Fitting a minibinder to a TfoX N-terminal domain

A phenylalanine sits on a short loop of the TfoX N-terminal domain-containing protein from Robiginitalea, beside strands lined with methionines and other nonpolar side chains. This surface was the target for a series of variants of a 73-residue minibinder. Every structure and every effect on binding described here was computed, not measured.

Target sequence: MPYSKELEDRLNRMLESRHPEASKHLTVKYMFGGLAYLYKGKMSVGVVGHSLMARVPANAMEQALLRRGARPMDFTGRVMKEFVFVDPEGFRDDSEMEQWIEWGLEHARQKSAPPKRIAGK

Starting binder: PGEFAEYLRDMLYLAKHPFAAGGDPRRIVKKLQRLYRQFVRENAEEIRAAETDQELKDKVYAKFERFIVRKMQ

In silico complex, binder last:
Amino acid sequence: MPYSKELEDRLNRMLESRHPEASKHLTVKYMFGGLAYLYKGKMSVGVVGHSLMARVPANAMEQALLRRGARPMDFTGRVMKEFVFVDPEGFRDDSEMEQWIEWGLEHARQKSAPPKRIAGK
Amino acid sequence: PGEFAEYLRDMLYLAKHPFAAGGDPRRIVKKLQRLYRQFVRENAEEIRAAETDQELKDKVYAKFERFIVRKMQ
């Protein structure tokens, strides 16, 4: 089944209102019946059916997996690092969805960051 | 594999749900992983060129989706 249009609309509204600068760098890809939100080409959040997919920084993964509706991405042959599948009960409140968005964007920014500059100009 | 190849892998997480109906999820995941590796191997030059070219990325995304959907049918 395709993704939830309601969830896409809600996610877009939150991105536009709470993350206007990040939104300028987001591309939305429709693939495999779902949506991927790519921040500077890097996966941040997605929509699969009525559920969210979210990238999460490694240091926040334990906290994220304790949240209501959160499940690890069980992908055999790969350590499920920095990806969480979130069922609808995990983002009923806007504050809950905002946290998933923030983690997804933070992860994508870390992957998009330029190499550390060498001090000394 | 390069950063764009890792992105193609991430897109497979979107595919897991729609192809898992009625089947063993572990077998679906193994097949998707094998197809991903095949695609990356067979298109390595195009994937590398796409690292710095958004138009090429879009073409590779479309090609990858068609490849996976056809093989999973």

That phenylalanine, target F32, lay between L14 and A15 on the binder's first helix and F64, E65, I68 and V69 on its third. The second helix met another target loop at F75 and T76. Each candidate was made from the working design, the best one so far, and compared with it.

The first candidate, K16->L in the first helix, left computed binding about the same. The lysine had hydrogen-bonded to the backbone of target D74, whereas leucine rested against target M73 and F75. Binder H17 gained a contact with target F85, while binder Y13 and L14 lost some packing. The gains and losses may have cancelled, and the starting design stayed in place.

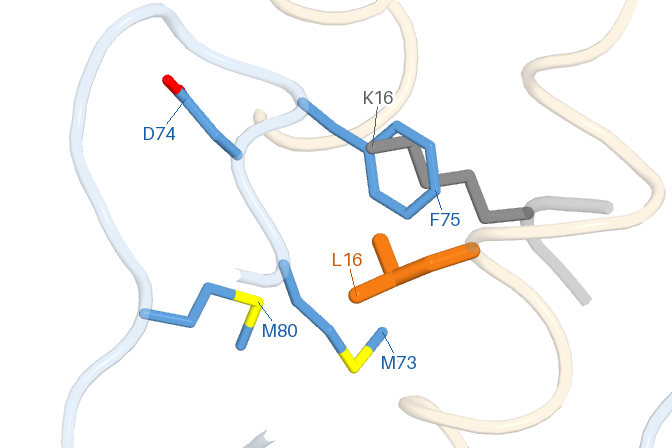
K16->L, with the old side chain in gray, the new one in orange, and target M73, D74, F75 and M80 in blue. Dashes in these pictures mark polar contacts in a single prediction; the discussion ignores those that don't recur across predictions.

E3->A + V29->S gave a poorer predicted binder. E3, in the first helix, had formed a salt bridge with target K42, and V29, in the second, had touched target F75 and T76. The candidate could not be placed reliably on the target, and either replacement, or both, could have been responsible.

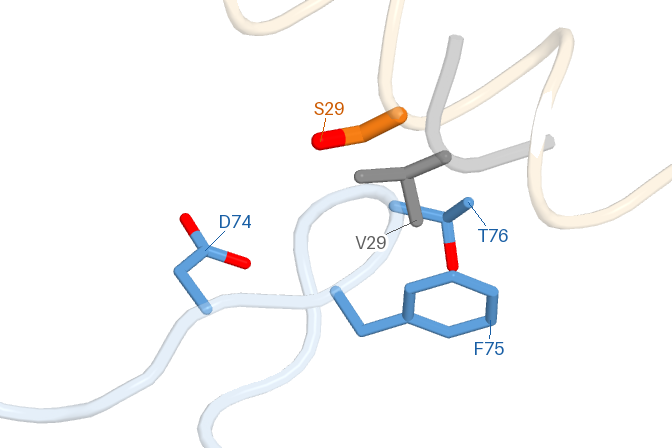
V29->S beside target D74, F75 and T76.

With Y13->P in the first helix, computed binding went up sharply. Tyrosine had lain against target M53, M73, F75 and F83. Proline kept M53 and M73 and added M80, while binder M11 reached target M43. Proline often disrupts a helix because it lacks a backbone NH, but here its compact ring may have let the binder settle better among the methionines. This became the working design.

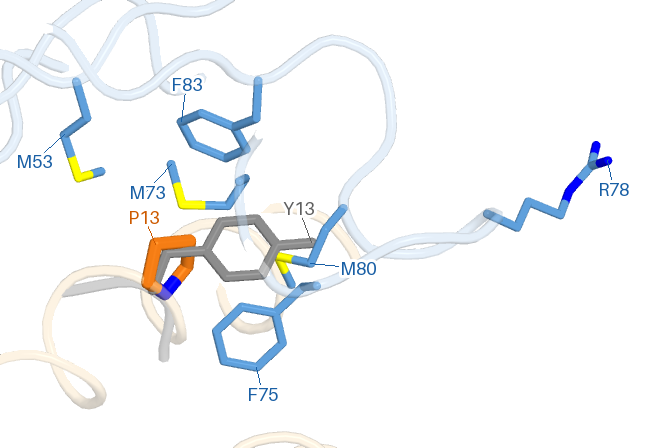
Y13->P among target M53, M73, F75, M80 and F83.

Next door, L14->H was predicted to destabilize the complex severely. Leucine had occupied a nonpolar patch formed by target M31, F32, G34, L35 and M53. No dependable binding arrangement emerged for histidine, whose polar ring nitrogens would probably be costly to bury there without hydrogen-bond partners. Leucine stayed.

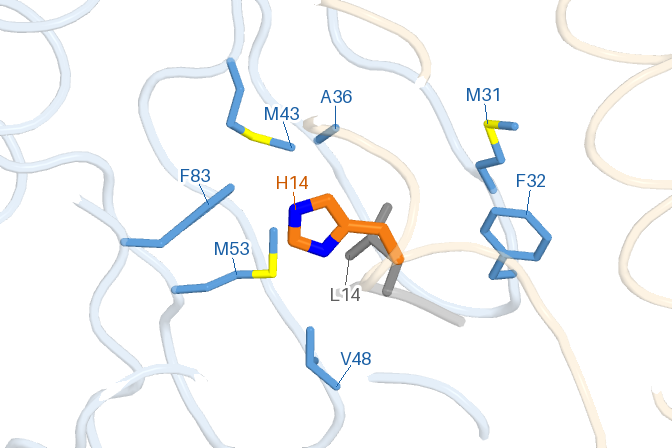
L14->H, with the variant laid onto the earlier design's pose, near target M31, F32, A36 and M53.

Y7->R, also in the first helix, made a much poorer predicted binder. The tyrosine had leaned on target G41 and K42 and hydrogen-bonded to the latter. The candidate's placement was uncertain, but a plausible reading is that it gave up a useful ring while bringing a positive charge close to the target's lysine.

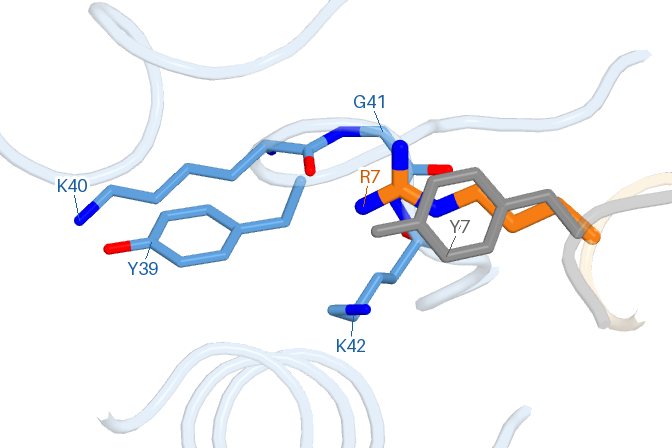
Y7->R, superimposed on the earlier design's pose, beside target Y39, K40, G41 and K42.

The charge reversal D10->K sent computed binding far down. From the first helix, the aspartate had made a salt bridge with target R55 and touched target M43 and F83. The model found no convincing fit for the candidate, likely because lysine turned an attraction to R55 into a repulsion.

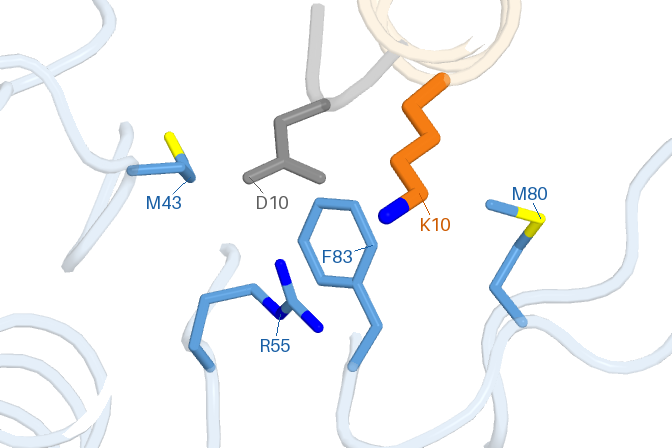
D10->K with target M43, R55, M80 and F83.

E3->W + Q33->L was predicted to destabilize the complex greatly. Binder E3 had only grazed target K42 and K111, while Q33, in the second helix, had rested on target F75. Neither new side chain held a consistent contact, and the binder shifted. Despite some new contacts elsewhere, it lost the salt bridge from its D58 to target K29, along with some packing by its Y7 and D10. The effects of the two replacements could not be separated.

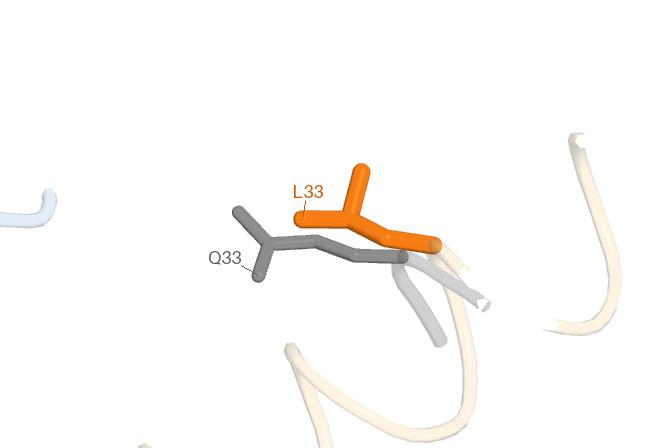
Q33->L, with the old binder laid onto the new pose and no target residue close enough to be drawn.

L14->F produced a far poorer predicted binder. Phenylalanine kept all of leucine's partners and also reached target A36, M43, G46 and V48. Meanwhile binder Y7 traded target K42 for L38, and binder M11 lost touch with L38. The larger ring may have crowded the site and displaced its neighbours: touching more residues need not mean fitting better.

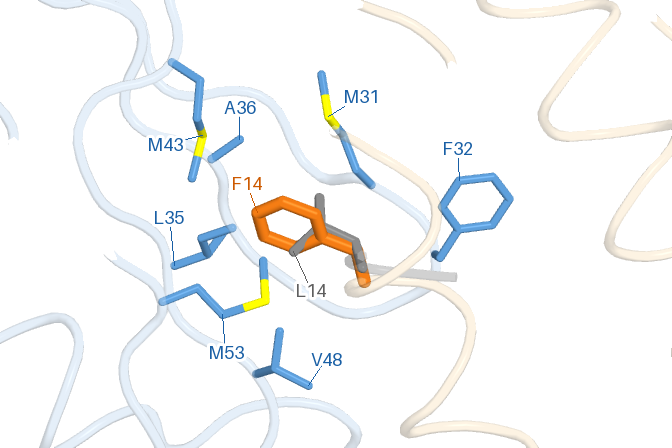
L14->F among target M31, F32, L35, A36, M43, V48 and M53.

Computed binding went up with K16->L + V29->G. Both original side chains had contacted target F75. Leucine kept that contact and added target F85, a suitable partner for a nonpolar side chain, while glycine only brushed target F75 and T76. K16->L alone had made little difference, but that was before proline occupied position 13, so the credit could not be assigned to either replacement. Both entered the working design.

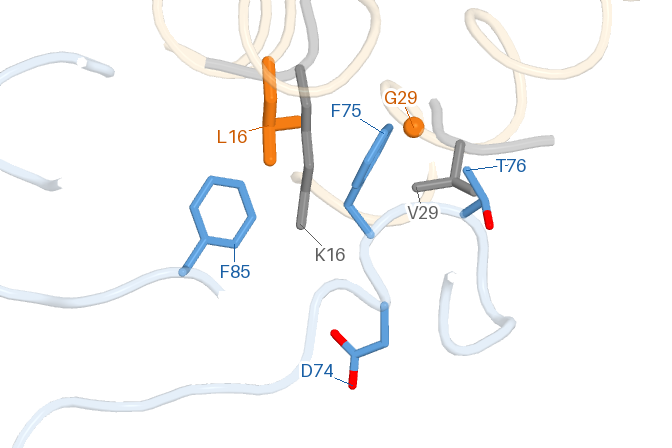
K16->L + V29->G near target D74, F75, T76 and F85.

L32->A + E65->K was a much poorer predicted binder. Binder L32, in the second helix, had made only glancing contact with target F75. E65, in the third, had lain along target M31 and F32 and hydrogen-bonded to the backbone of F32. A lysine side chain cannot accept such a bond, and alanine might have loosened the binder's own packing. With two replacements and no reliable pose, the cause remained open.

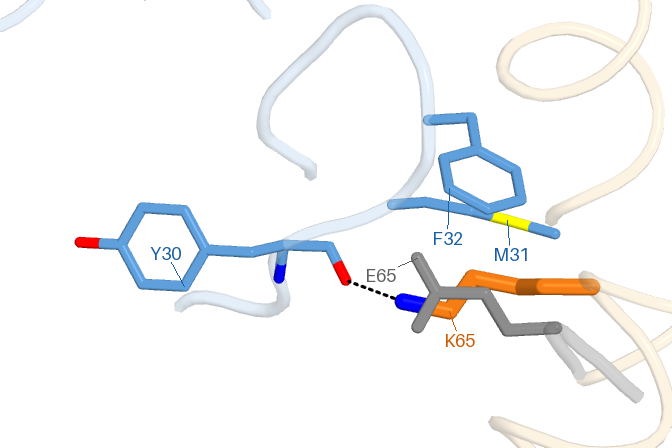
E65->K beside target Y30, M31 and F32.

Y61->W, in the third helix, lowered computed binding steeply. Tryptophan retained tyrosine's contacts with target K29 and M31 and extended to target L38, which binder M11 no longer touched. The bulkier ring may have intruded on M11's space, though so modest a change in contacts hardly explains so large a drop.

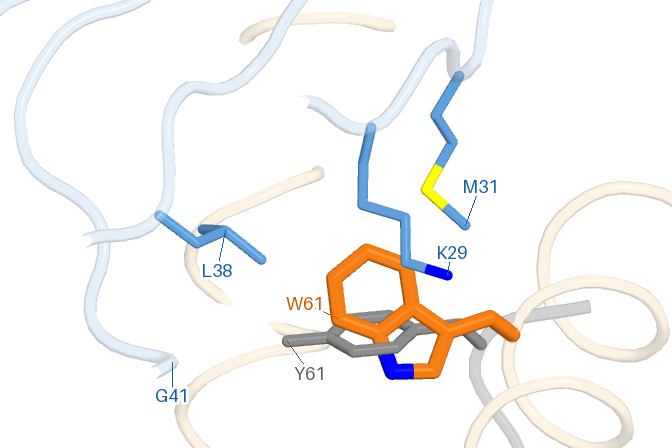
Y61->W with target K29, M31, L38 and G41.

E65->M was predicted to destabilize the complex strongly. Methionine still lay against target M31 and F32, but the hydrogen bond to the F32 backbone disappeared, and binder D10 and M11 lost contact with target M43 and L38, respectively. Since a side chain of similar length preserved the local packing, glutamate's value probably lay in its hydrogen-bonding tip.

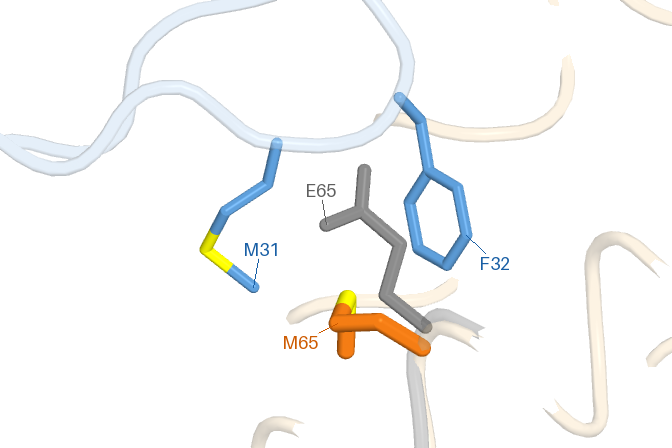
E65->M against target M31 and F32.

With M11->L in the first helix, computed binding went down. Methionine had stretched across target M31, A36, L38 and M43, whereas leucine reached only M31. A new salt bridge between binder R26 and target D74 was evidently not enough to compensate. Both side chains are nonpolar, so the shorter, branched shape of leucine was the likely problem.

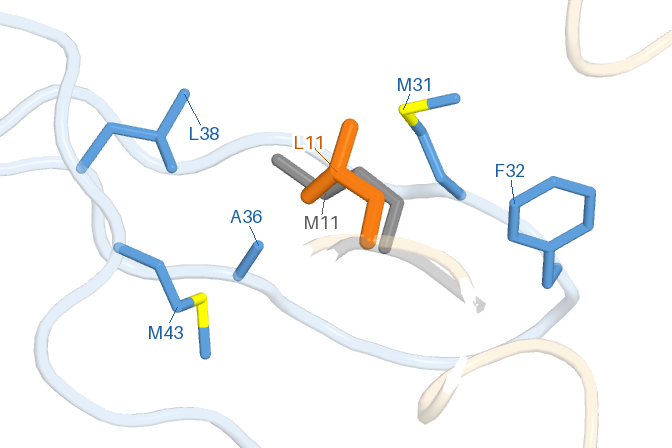
M11->L near target M31, F32, A36, L38 and M43.

P18->R, further along the first helix, gave a better predicted binder. Proline had scarcely reached target F32, but arginine lay against it, as its long chain and flat, charged tip can do with aromatic rings. Binder R9 also left the vicinity of the like-charged target R55 and met target V79. These changes may have outweighed some packing lost by binder M11 and L14, and R18 was carried forward.

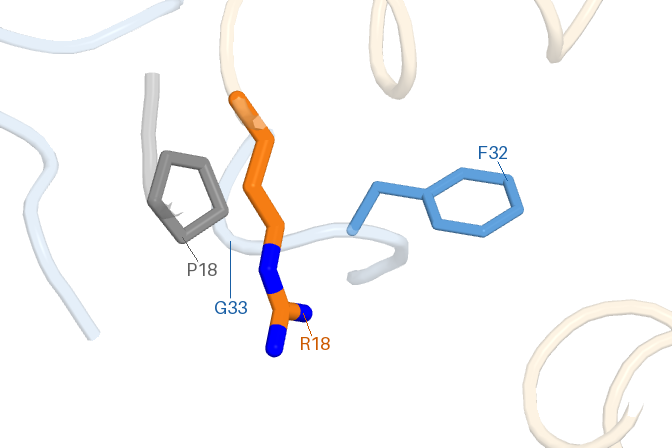
P18->R beside target F32 and G33.

R9->K, in the same helix, left computed binding essentially unchanged. Lysine touched target V79 just as arginine had, suggesting that either long, positively charged side chain could serve there. The working design kept its arginine.

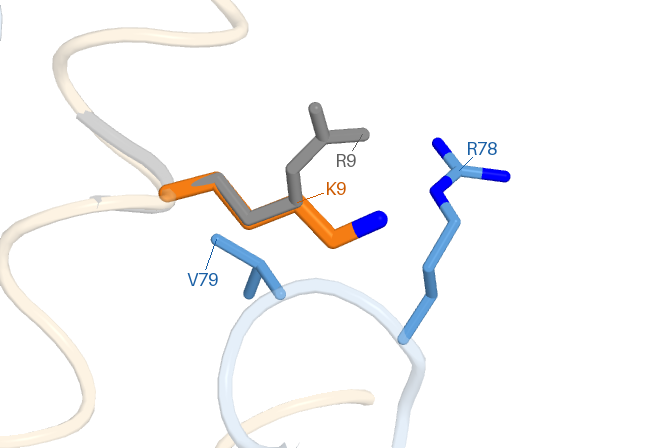
R9->K with target R78 and V79.

E65->M, now made with R18 present, took computed binding far down. Methionine again kept the packing against target M31 and F32 without the backbone hydrogen bond. Binder E3 gained a salt bridge with target K42, but binder Y7 left target G41 and K42, and binder R9 came back near target R55. The added arginine contact at F32 apparently could not stand in for the glutamate.

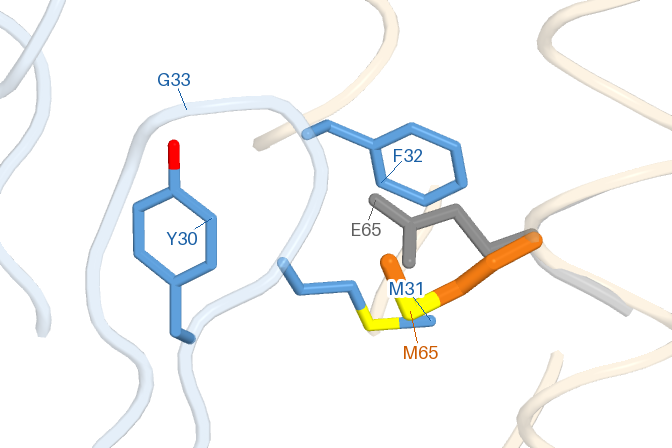
E65->M near target Y30, M31, F32 and G33.

The best design of the series carried Y13->P + K16->L + P18->R + V29->G. It was a far better predicted binder than the start, and its interface was modelled with confidence.

Final binder: PGEFAEYLRDMLPLALHRFAAGGDPRRIGKKLQRLYRQFVRENAEEIRAAETDQELKDKVYAKFERFIVRKMQ

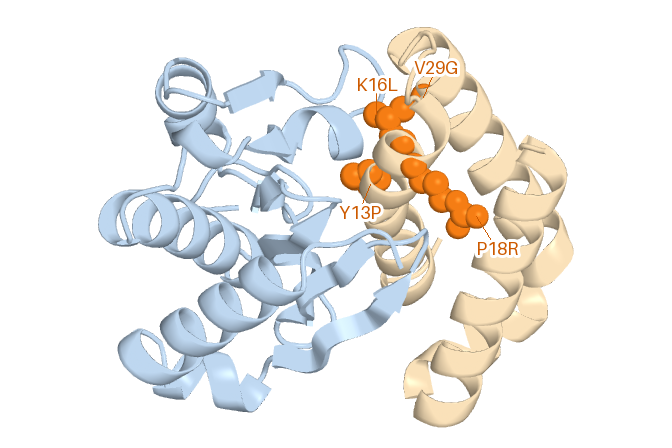
The whole final complex, with the target in pale blue, the binder in pale orange, and the side chains that differ from the start as orange spheres.

The predictions favored a binder that surrounded target F32 and covered the neighbouring strands with nonpolar side chains of closely matched size. On the binder's first helix, that meant a flexible methionine at 11, a compact proline at 13, leucine at 14 and an arginine at 18 to reach F32. On the third, tyrosine at 61 covered target K29 and M31, while F64, I68 and V69, which were never varied, completed the enclosure of F32. Leucine at 16 and glycine at 29 were favored as a pair.

Among the binder's polar residues, the predictions favored aspartate at 10 opposite target R55, glutamate at 65 for the F32 backbone, and tyrosine at 7 against target G41 and K42, while position 9 accepted arginine or lysine. They argued against positive charge at 7 or 10, histidine or phenylalanine at 14, a larger ring at 61, a shorter branched chain at 11, and giving up the hydrogen bond at 65.